# Varying a nanobody against a Nocardia helix-turn-helix regulator

An aspartate projecting from a helix was the most distinctive residue of the site, offering its carboxylate to binder side chains and backbone alike. It belonged to the target, a helix-turn-helix transcriptional regulator from Nocardia, and the binder was a nanobody of 119 residues. All structures and effects on binding came from a predictive model's assessment of the interface, and none was measured.

Target sequence: MAYRARLRSRTALRDVMSDRRIPVRVLARRAGCGKSIVGLLRSGARMTCTPAIAAKLAAGLDIPAETLFRIEE

Starting nanobody: QVQLQESGGGLVQAGGSLRLSCAASERTSDIFMIGWYRQAPGKEREFVATILRRGPTLYADSVKGRFTISRDNAKNTVYLQMNSLKPEDTAVYYCAASVIRGGIQYQYWGQGTQVTVSS

A model of the two together, with the target as the first chain:
Amino acid sequence: MAYRARLRSRTALRDVMSDRRIPVRVLARRAGCGKSIVGLLRSGARMTCTPAIAAKLAAGLDIPAETLFRIEE
Amino acid sequence: QVQLQESGGGLVQAGGSLRLSCAASERTSDIFMIGWYRQAPGKEREFVATILRRGPTLYADSVKGRFTISRDNAKNTVYLQMNSLKPEDTAVYYCAASVIRGGIQYQYWGQGTQVTVSS
């Protein structure tokens, strides 16, 4: 059973968000996540989240979750 | 519709190098992300590397430092330079492109190219 999702790199979320030109507040709204967790993941200050949050973030960016995150068990 | 054609696969000894190519039927400067996945016999397909439209790259942990993805937009081609190859890199390598049109994501796949690394 999967317990965590880990960003592929410290800058992975930032790079995708910048490429898509999607700011923190917009992604947070699309994903149904708090701006704080999105900001921490974007900056790389936090590298992990739940698989559910990872799926929501990836969907908000229109990418497969496995491209952005490694799922840890 | 995006059509993707892989080439450059083959047999190589451990420690060797190969360069895979993926030619796209659309301008690679317009593709949101284009990259590589691989599937070994009896295993699930896994992410290898991708390049975003604006240039940033992402890599699976297992290939970081050994593989380099790059793009030549003049040739509408993406490359995967694979160095320090190991037998566990043996797989069919697929090119995949993600395109967003009208707010909908579309994923397109090539037919794959075999990479075999012998010890």

Residues were numbered sequentially along each chain, without an antibody numbering scheme. In the starting model, the binder's CDR2 lay against the target helix bearing Ala12, Asp15, Val16 and that aspartate, Asp19. CDR1 met target Arg20, Ile63 and Thr67, while CDR3 reached Arg20 and Asp62. The framework contacted target Arg8, Glu66, Thr67 and Arg70. Each mutant was made from, and compared with, the best design so far, called the parent sequence.

## Arg54→Asn

Computationally, the binder carrying Arg54→Asn bound very unfavorably compared with the parent sequence. In CDR2, Arg54 had rested against target Asp19 and hydrogen-bonded to it through the backbone, despite the like charge of target Arg21 nearby. The mutant could not be placed reliably on the target. Since asparagine retains the same backbone groups, the long arginine side chain probably mattered in itself.

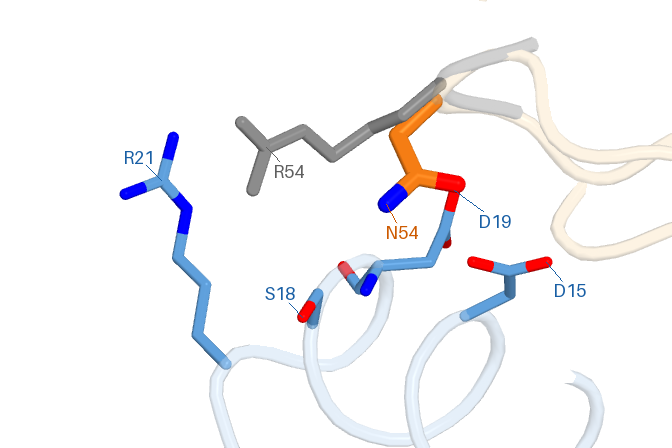
Arg54→Asn laid onto the parent pose, with the old side chain gray, the new one orange, and target Asp15, Ser18, Asp19 and Arg21 blue. The close-ups each come from a single predicted structure, whose polar contacts are dashed; a bond that most other predictions lack is treated as absent in the text.

## Arg54→Lys and Leu58→Val

For the Arg54→Lys, Leu58→Val variant, the predicted interface was far worse. Lysine preserved the charge at position 54, and valine shortened a CDR2 side chain that had lain against target Ala12. Both mutations were conservative, yet no convincing complex emerged, and their effects could not be separated.

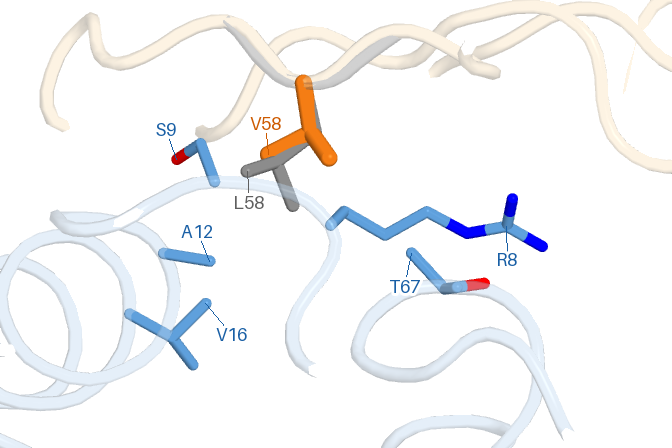
Leu58→Val laid onto the parent pose, with target Arg8, Ser9, Ala12, Val16 and Thr67.

## Arg53→Tyr

Modelled engagement of the target by the Arg53→Tyr variant waned. Binder Arg53 had formed a salt bridge and a backbone hydrogen bond with target Asp19. A neutral tyrosine cannot supply that charge pairing, which may explain the decline, although the mutant's position was too uncertain to show its contacts.

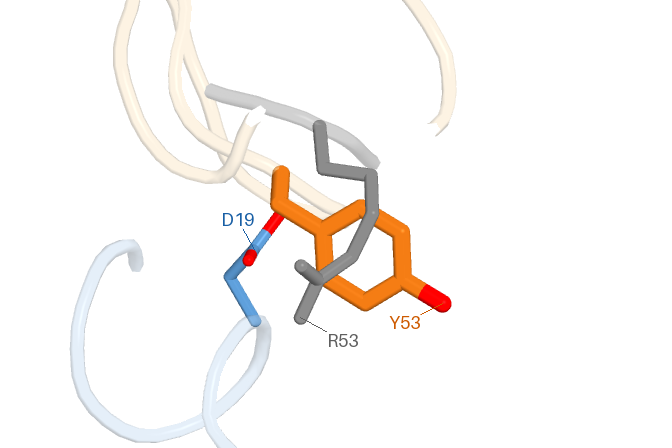
Arg53→Tyr laid onto the parent pose beside target Asp19.

## Gln105→His

Gln105→His was predicted to make the binder neither tighter nor looser. In CDR3, Gln105 had leaned on target Asp62 and hydrogen-bonded to its backbone, whereas histidine only grazed that residue. The hydrogen bond therefore seemed dispensable when another polar group took the position. With no gain, the parent sequence was kept.

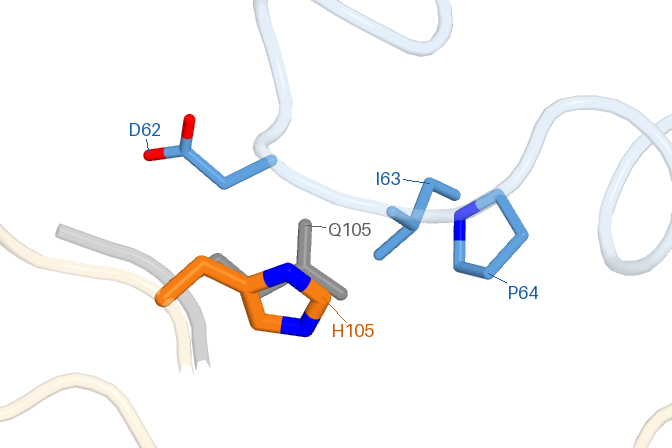
Gln105→His with target Asp62, Ile63 and Pro64.

## Ile100→Val

Computationally, the binder carrying Ile100→Val bound comparably to the parent sequence. Ile100 in CDR3 had touched target Arg20, and valine, one carbon smaller, made no persistent contact. That packing apparently contributed little, and the mutation was not carried forward.

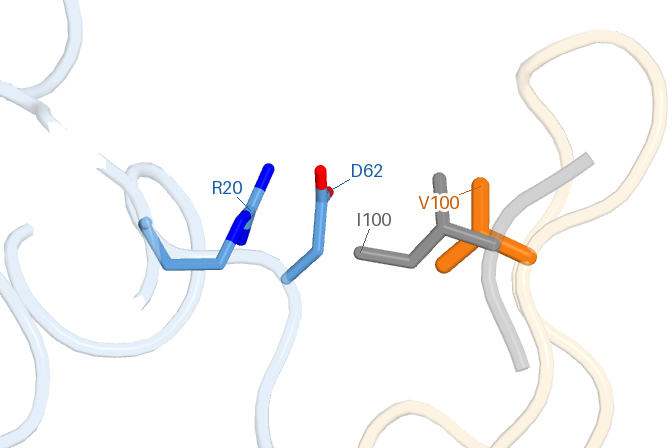
Ile100→Val with target Arg20 and Asp62.

## Gln105→Leu

For the Gln105→Leu variant, computed binding was far worse, and no dependable binding orientation was found. Leucine is close to glutamine in size, but its side chain cannot form hydrogen bonds. Taken with the tolerated histidine, this suggested that the position beside target Asp62 called for polarity more than for a particular bond.

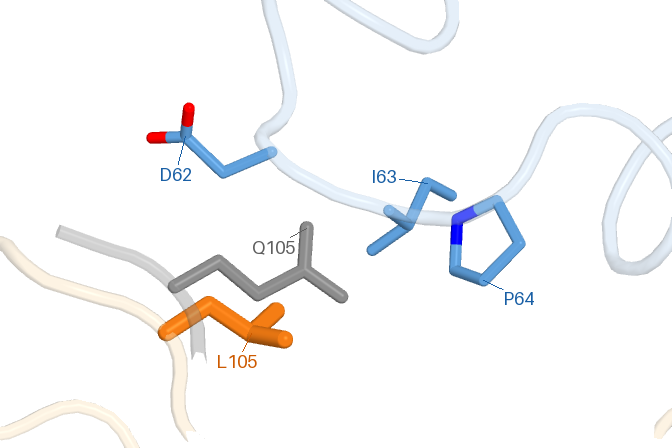
Gln105→Leu with target Asp62, Ile63 and Pro64.

## Gly55→Asn and Tyr59→Trp

Predicted engagement by the Gly55→Asn, Tyr59→Trp variant waned sharply. Binder Gly55 had made no lasting contact and Tyr59 had only brushed target Arg8, so the contacts did not explain why the mutant lacked a credible placement. Losing a flexible glycine or adding a larger ring might have distorted CDR2.

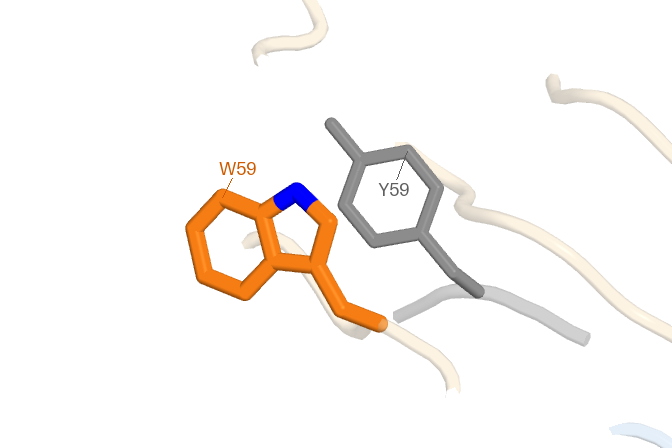
Tyr59→Trp, with no target residue near enough to be drawn.

## Leu52→Ile

Leu52→Ile was expected to make a much looser binder than the parent sequence. Leu52 in CDR2 had nestled against target Asp15, Val16 and Asp19, but its isomer yielded no trustworthy complex. Isoleucine is similarly hydrophobic but branches closer to the backbone, so shape probably governed the fit against this helix.

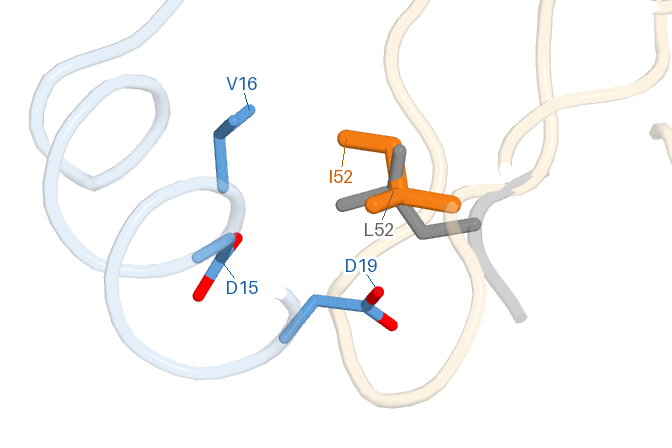
Leu52→Ile laid onto the parent pose, with target Asp15, Val16 and Asp19.

## Ser98→Arg

Computationally, the binder carrying Ser98→Arg bound favorably compared with the parent sequence, which it replaced. The short CDR3 serine had held no regular contact, whereas arginine hydrogen-bonded to the backbone of target Asp62 and lay along Ile63 and Pro64. Binder Gln105 also gained a hydrogen bond to the backbone of target Leu61.

In exchange, binder Leu52 lost its packing on target Asp19, and Arg54 lost its backbone bond there while escaping the like charge of target Arg21. The added hold on the target loop appeared to outweigh the losses.

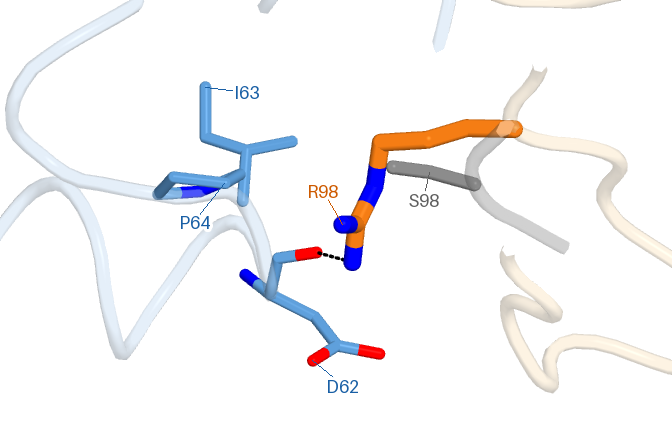
Ser98→Arg with target Asp62, Ile63 and Pro64.

## Leu58→Lys

For the Leu58→Lys variant, the modelled interface was far worse, with no well-defined arrangement of the partners. Leucine had covered target Ala12, whose methyl group offers nothing to a charged amine. This single mutation suggested that position 58 needed nonpolar packing.

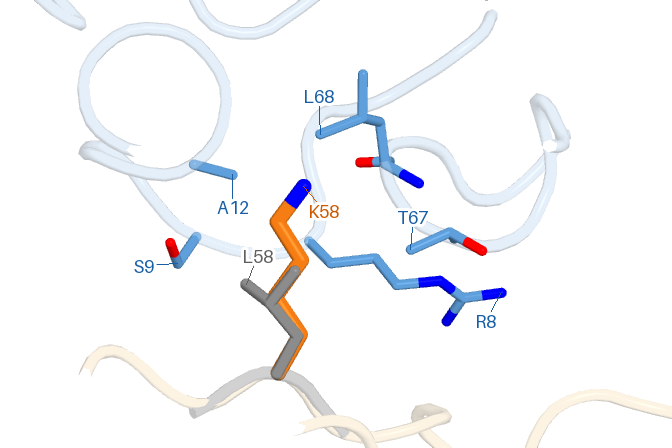
Leu58→Lys laid onto the parent pose, with target Arg8, Ser9, Ala12, Thr67 and Leu68.

## Arg98→Lys

Computed engagement by the Arg98→Lys variant fell steeply. Arginine had bonded to the backbone of target Asp62 and packed against Ile63 and Pro64, while the lysine mutant could not be positioned with confidence. Positive charge alone was apparently insufficient, perhaps because the flat guanidinium group combines a packing surface with several hydrogen-bond donors.

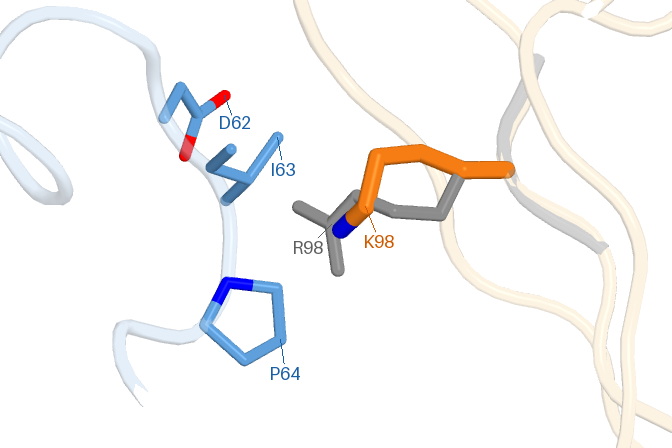
Arg98→Lys laid onto the parent pose, with target Asp62, Ile63 and Pro64.

## Phe32→Asp

Phe32→Asp was predicted to make a much tighter binder, and this mutant became the parent sequence. The CDR1 phenylalanine had pressed against target Val16, Asp19, Arg20 and Ile63, whereas aspartate merely skimmed Asp19 and Arg20. Binder Met33 gained packing on target Pro64, and target Asp19 recovered its packing with Leu52 and its hydrogen bond with the Arg54 backbone.

The binder also gave up the Arg53 salt bridge to target Asp19, along with the packing of Arg98 on target Ile63 and of Ile100 on target Arg20. One reading was that the bulky ring, despite its contacts, had kept neighboring residues from settling onto the target.

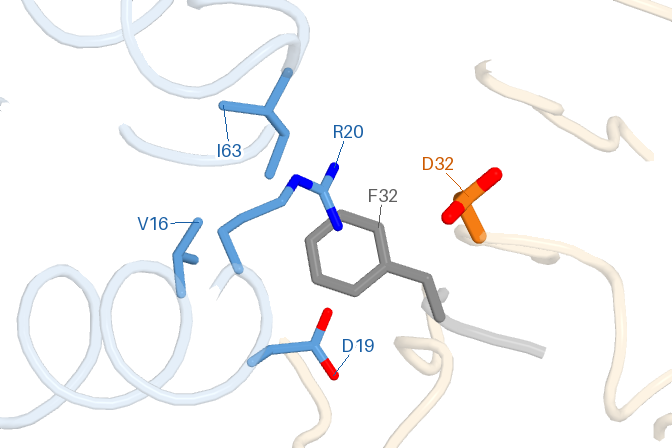
Phe32→Asp with target Val16, Asp19, Arg20 and Ile63.

## Asp32→Asn and Pro56→Ala

Computationally, the binder carrying Asp32→Asn and Pro56→Ala bound more favorably than the parent sequence, and both mutations were retained. Asn32 made no sustained contact. In CDR2, Pro56 had packed against target Asp15, while alanine touched both Asp15 and Asp19 and formed a backbone hydrogen bond to Asp19. The backbone of binder Gly55 bonded to Asp19 too, and framework Tyr37 gained packing and a hydrogen bond with target Glu66.

Proline lacks a backbone NH, so its replacement plausibly let the loop cradle the carboxylate. Removing the negative charge at position 32, near target Asp19, could also have helped, and neither mutation was tested alone.

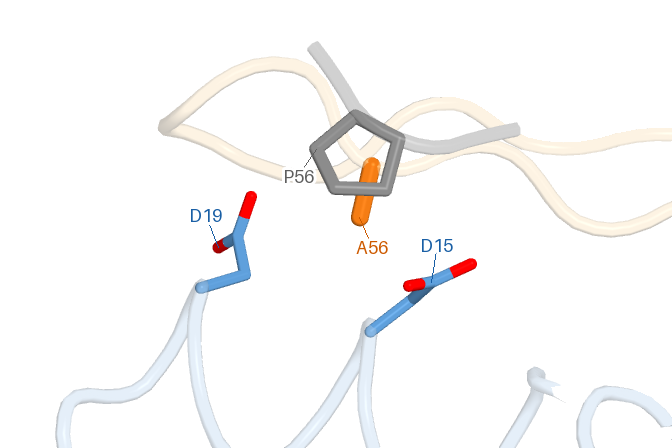
Pro56→Ala with target Asp15 and Asp19.

## Arg54→Asn and Leu58→Tyr

For the Arg54→Asn, Leu58→Tyr variant, predicted binding was far worse, and the geometry of the complex was unresolved. In the parent, Arg54 had hydrogen-bonded with target Asp19 and packed against Asp19 and Arg21, while Leu58 had fitted against target Ala12, Val16 and Thr67. Tyrosine may have crowded that patch, but Arg54→Asn had been damaging alone earlier and might have sufficed here.

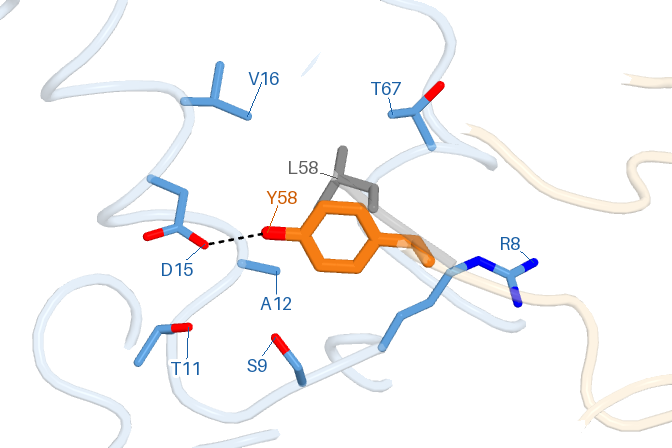
Leu58→Tyr with target residues including Ala12, Asp15, Val16 and Thr67.

## Met33→Gln and Leu52→Phe

Together, Met33→Gln and Leu52→Phe were expected to make a much looser binder. Met33 in CDR1 had covered target Ile63, Pro64 and Thr67, but glutamine made only glancing contact with these and Arg20. Phe52 kept leucine's contacts with target Val16 and Asp19 and added Ile63. Elsewhere, binder Leu58 reached target Leu68, and Tyr37 lost its packing on target Glu66. Weaker nonpolar packing at position 33, excess bulk at 52, or both could have been responsible.

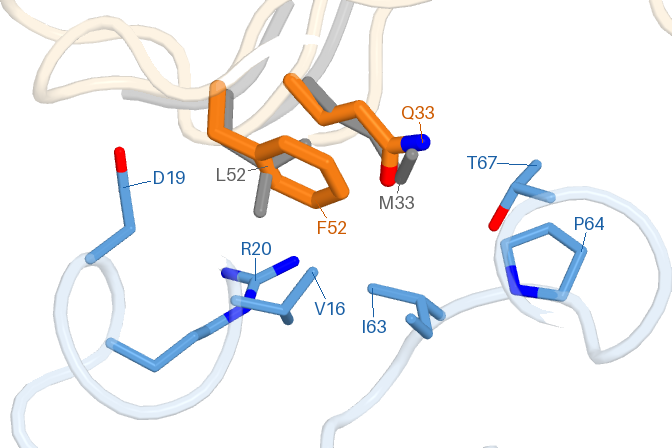
Leu52→Phe and Met33→Gln with target Val16, Asp19, Arg20, Ile63, Pro64 and Thr67.

## Gln105→Lys

Modelled engagement by the Gln105→Lys variant persisted essentially unchanged. Lysine exchanged glutamine's hydrogen bond to target Asp62 for a salt bridge. Binder Asn32 gained a backbone hydrogen bond to target Arg20, while Arg98 lost its bond to the Asp62 backbone. These changes seemed to cancel, and glutamine was kept.

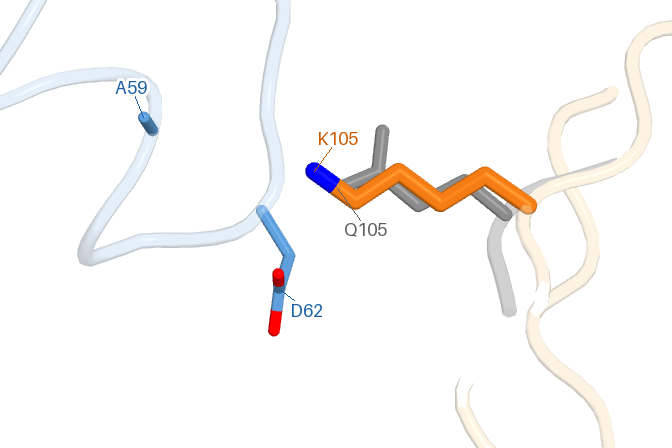
Gln105→Lys with target Ala59 and Asp62.

## Phe32→Asn, Pro56→Ala and Ser98→Arg together

The best design overall differed from the start by these three mutations. It was predicted to bind far better than the starting nanobody, and its interface was modelled with confidence.

Final nanobody: QVQLQESGGGLVQAGGSLRLSCAASERTSDINMIGWYRQAPGKEREFVATILRRGATLYADSVKGRFTISRDNAKNTVYLQMNSLKPEDTAVYYCAARVIRGGIQYQYWGQGTQVTVSS

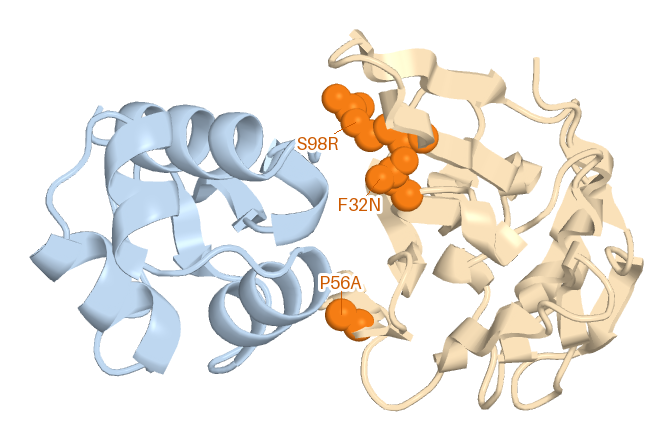
The whole final complex, with the target pale blue, the binder pale orange, and the side chains that differ from the start as orange spheres.

At the target helix, the predictions favored a CDR2 that offered Asp19 the backbone of Arg54, Gly55 and Ala56, flanked by leucines at binder positions 52 and 58. Along the target stretch from Asp62 to Thr67, they favored arginine at binder position 98, methionine's nonpolar surface at 33, and a polar side chain at 105. Framework Tyr37, Phe47, Asp61 and Lys64 completed the interface with target Arg8, Glu66, Thr67 and Arg70, although they were never varied.

Binder position 32 fared better with a small polar residue than with phenylalanine. The predictions disfavored isoleucine at 52, asparagine at 54, lysine at 58 or 98, leucine at 105 and, less strongly, tyrosine at 53, while the evidence against proline at 56 and glutamine at 33 came only from paired mutations. At positions 52 and 98 especially, they favored a particular side-chain shape, for which similar hydrophobicity or charge was no substitute.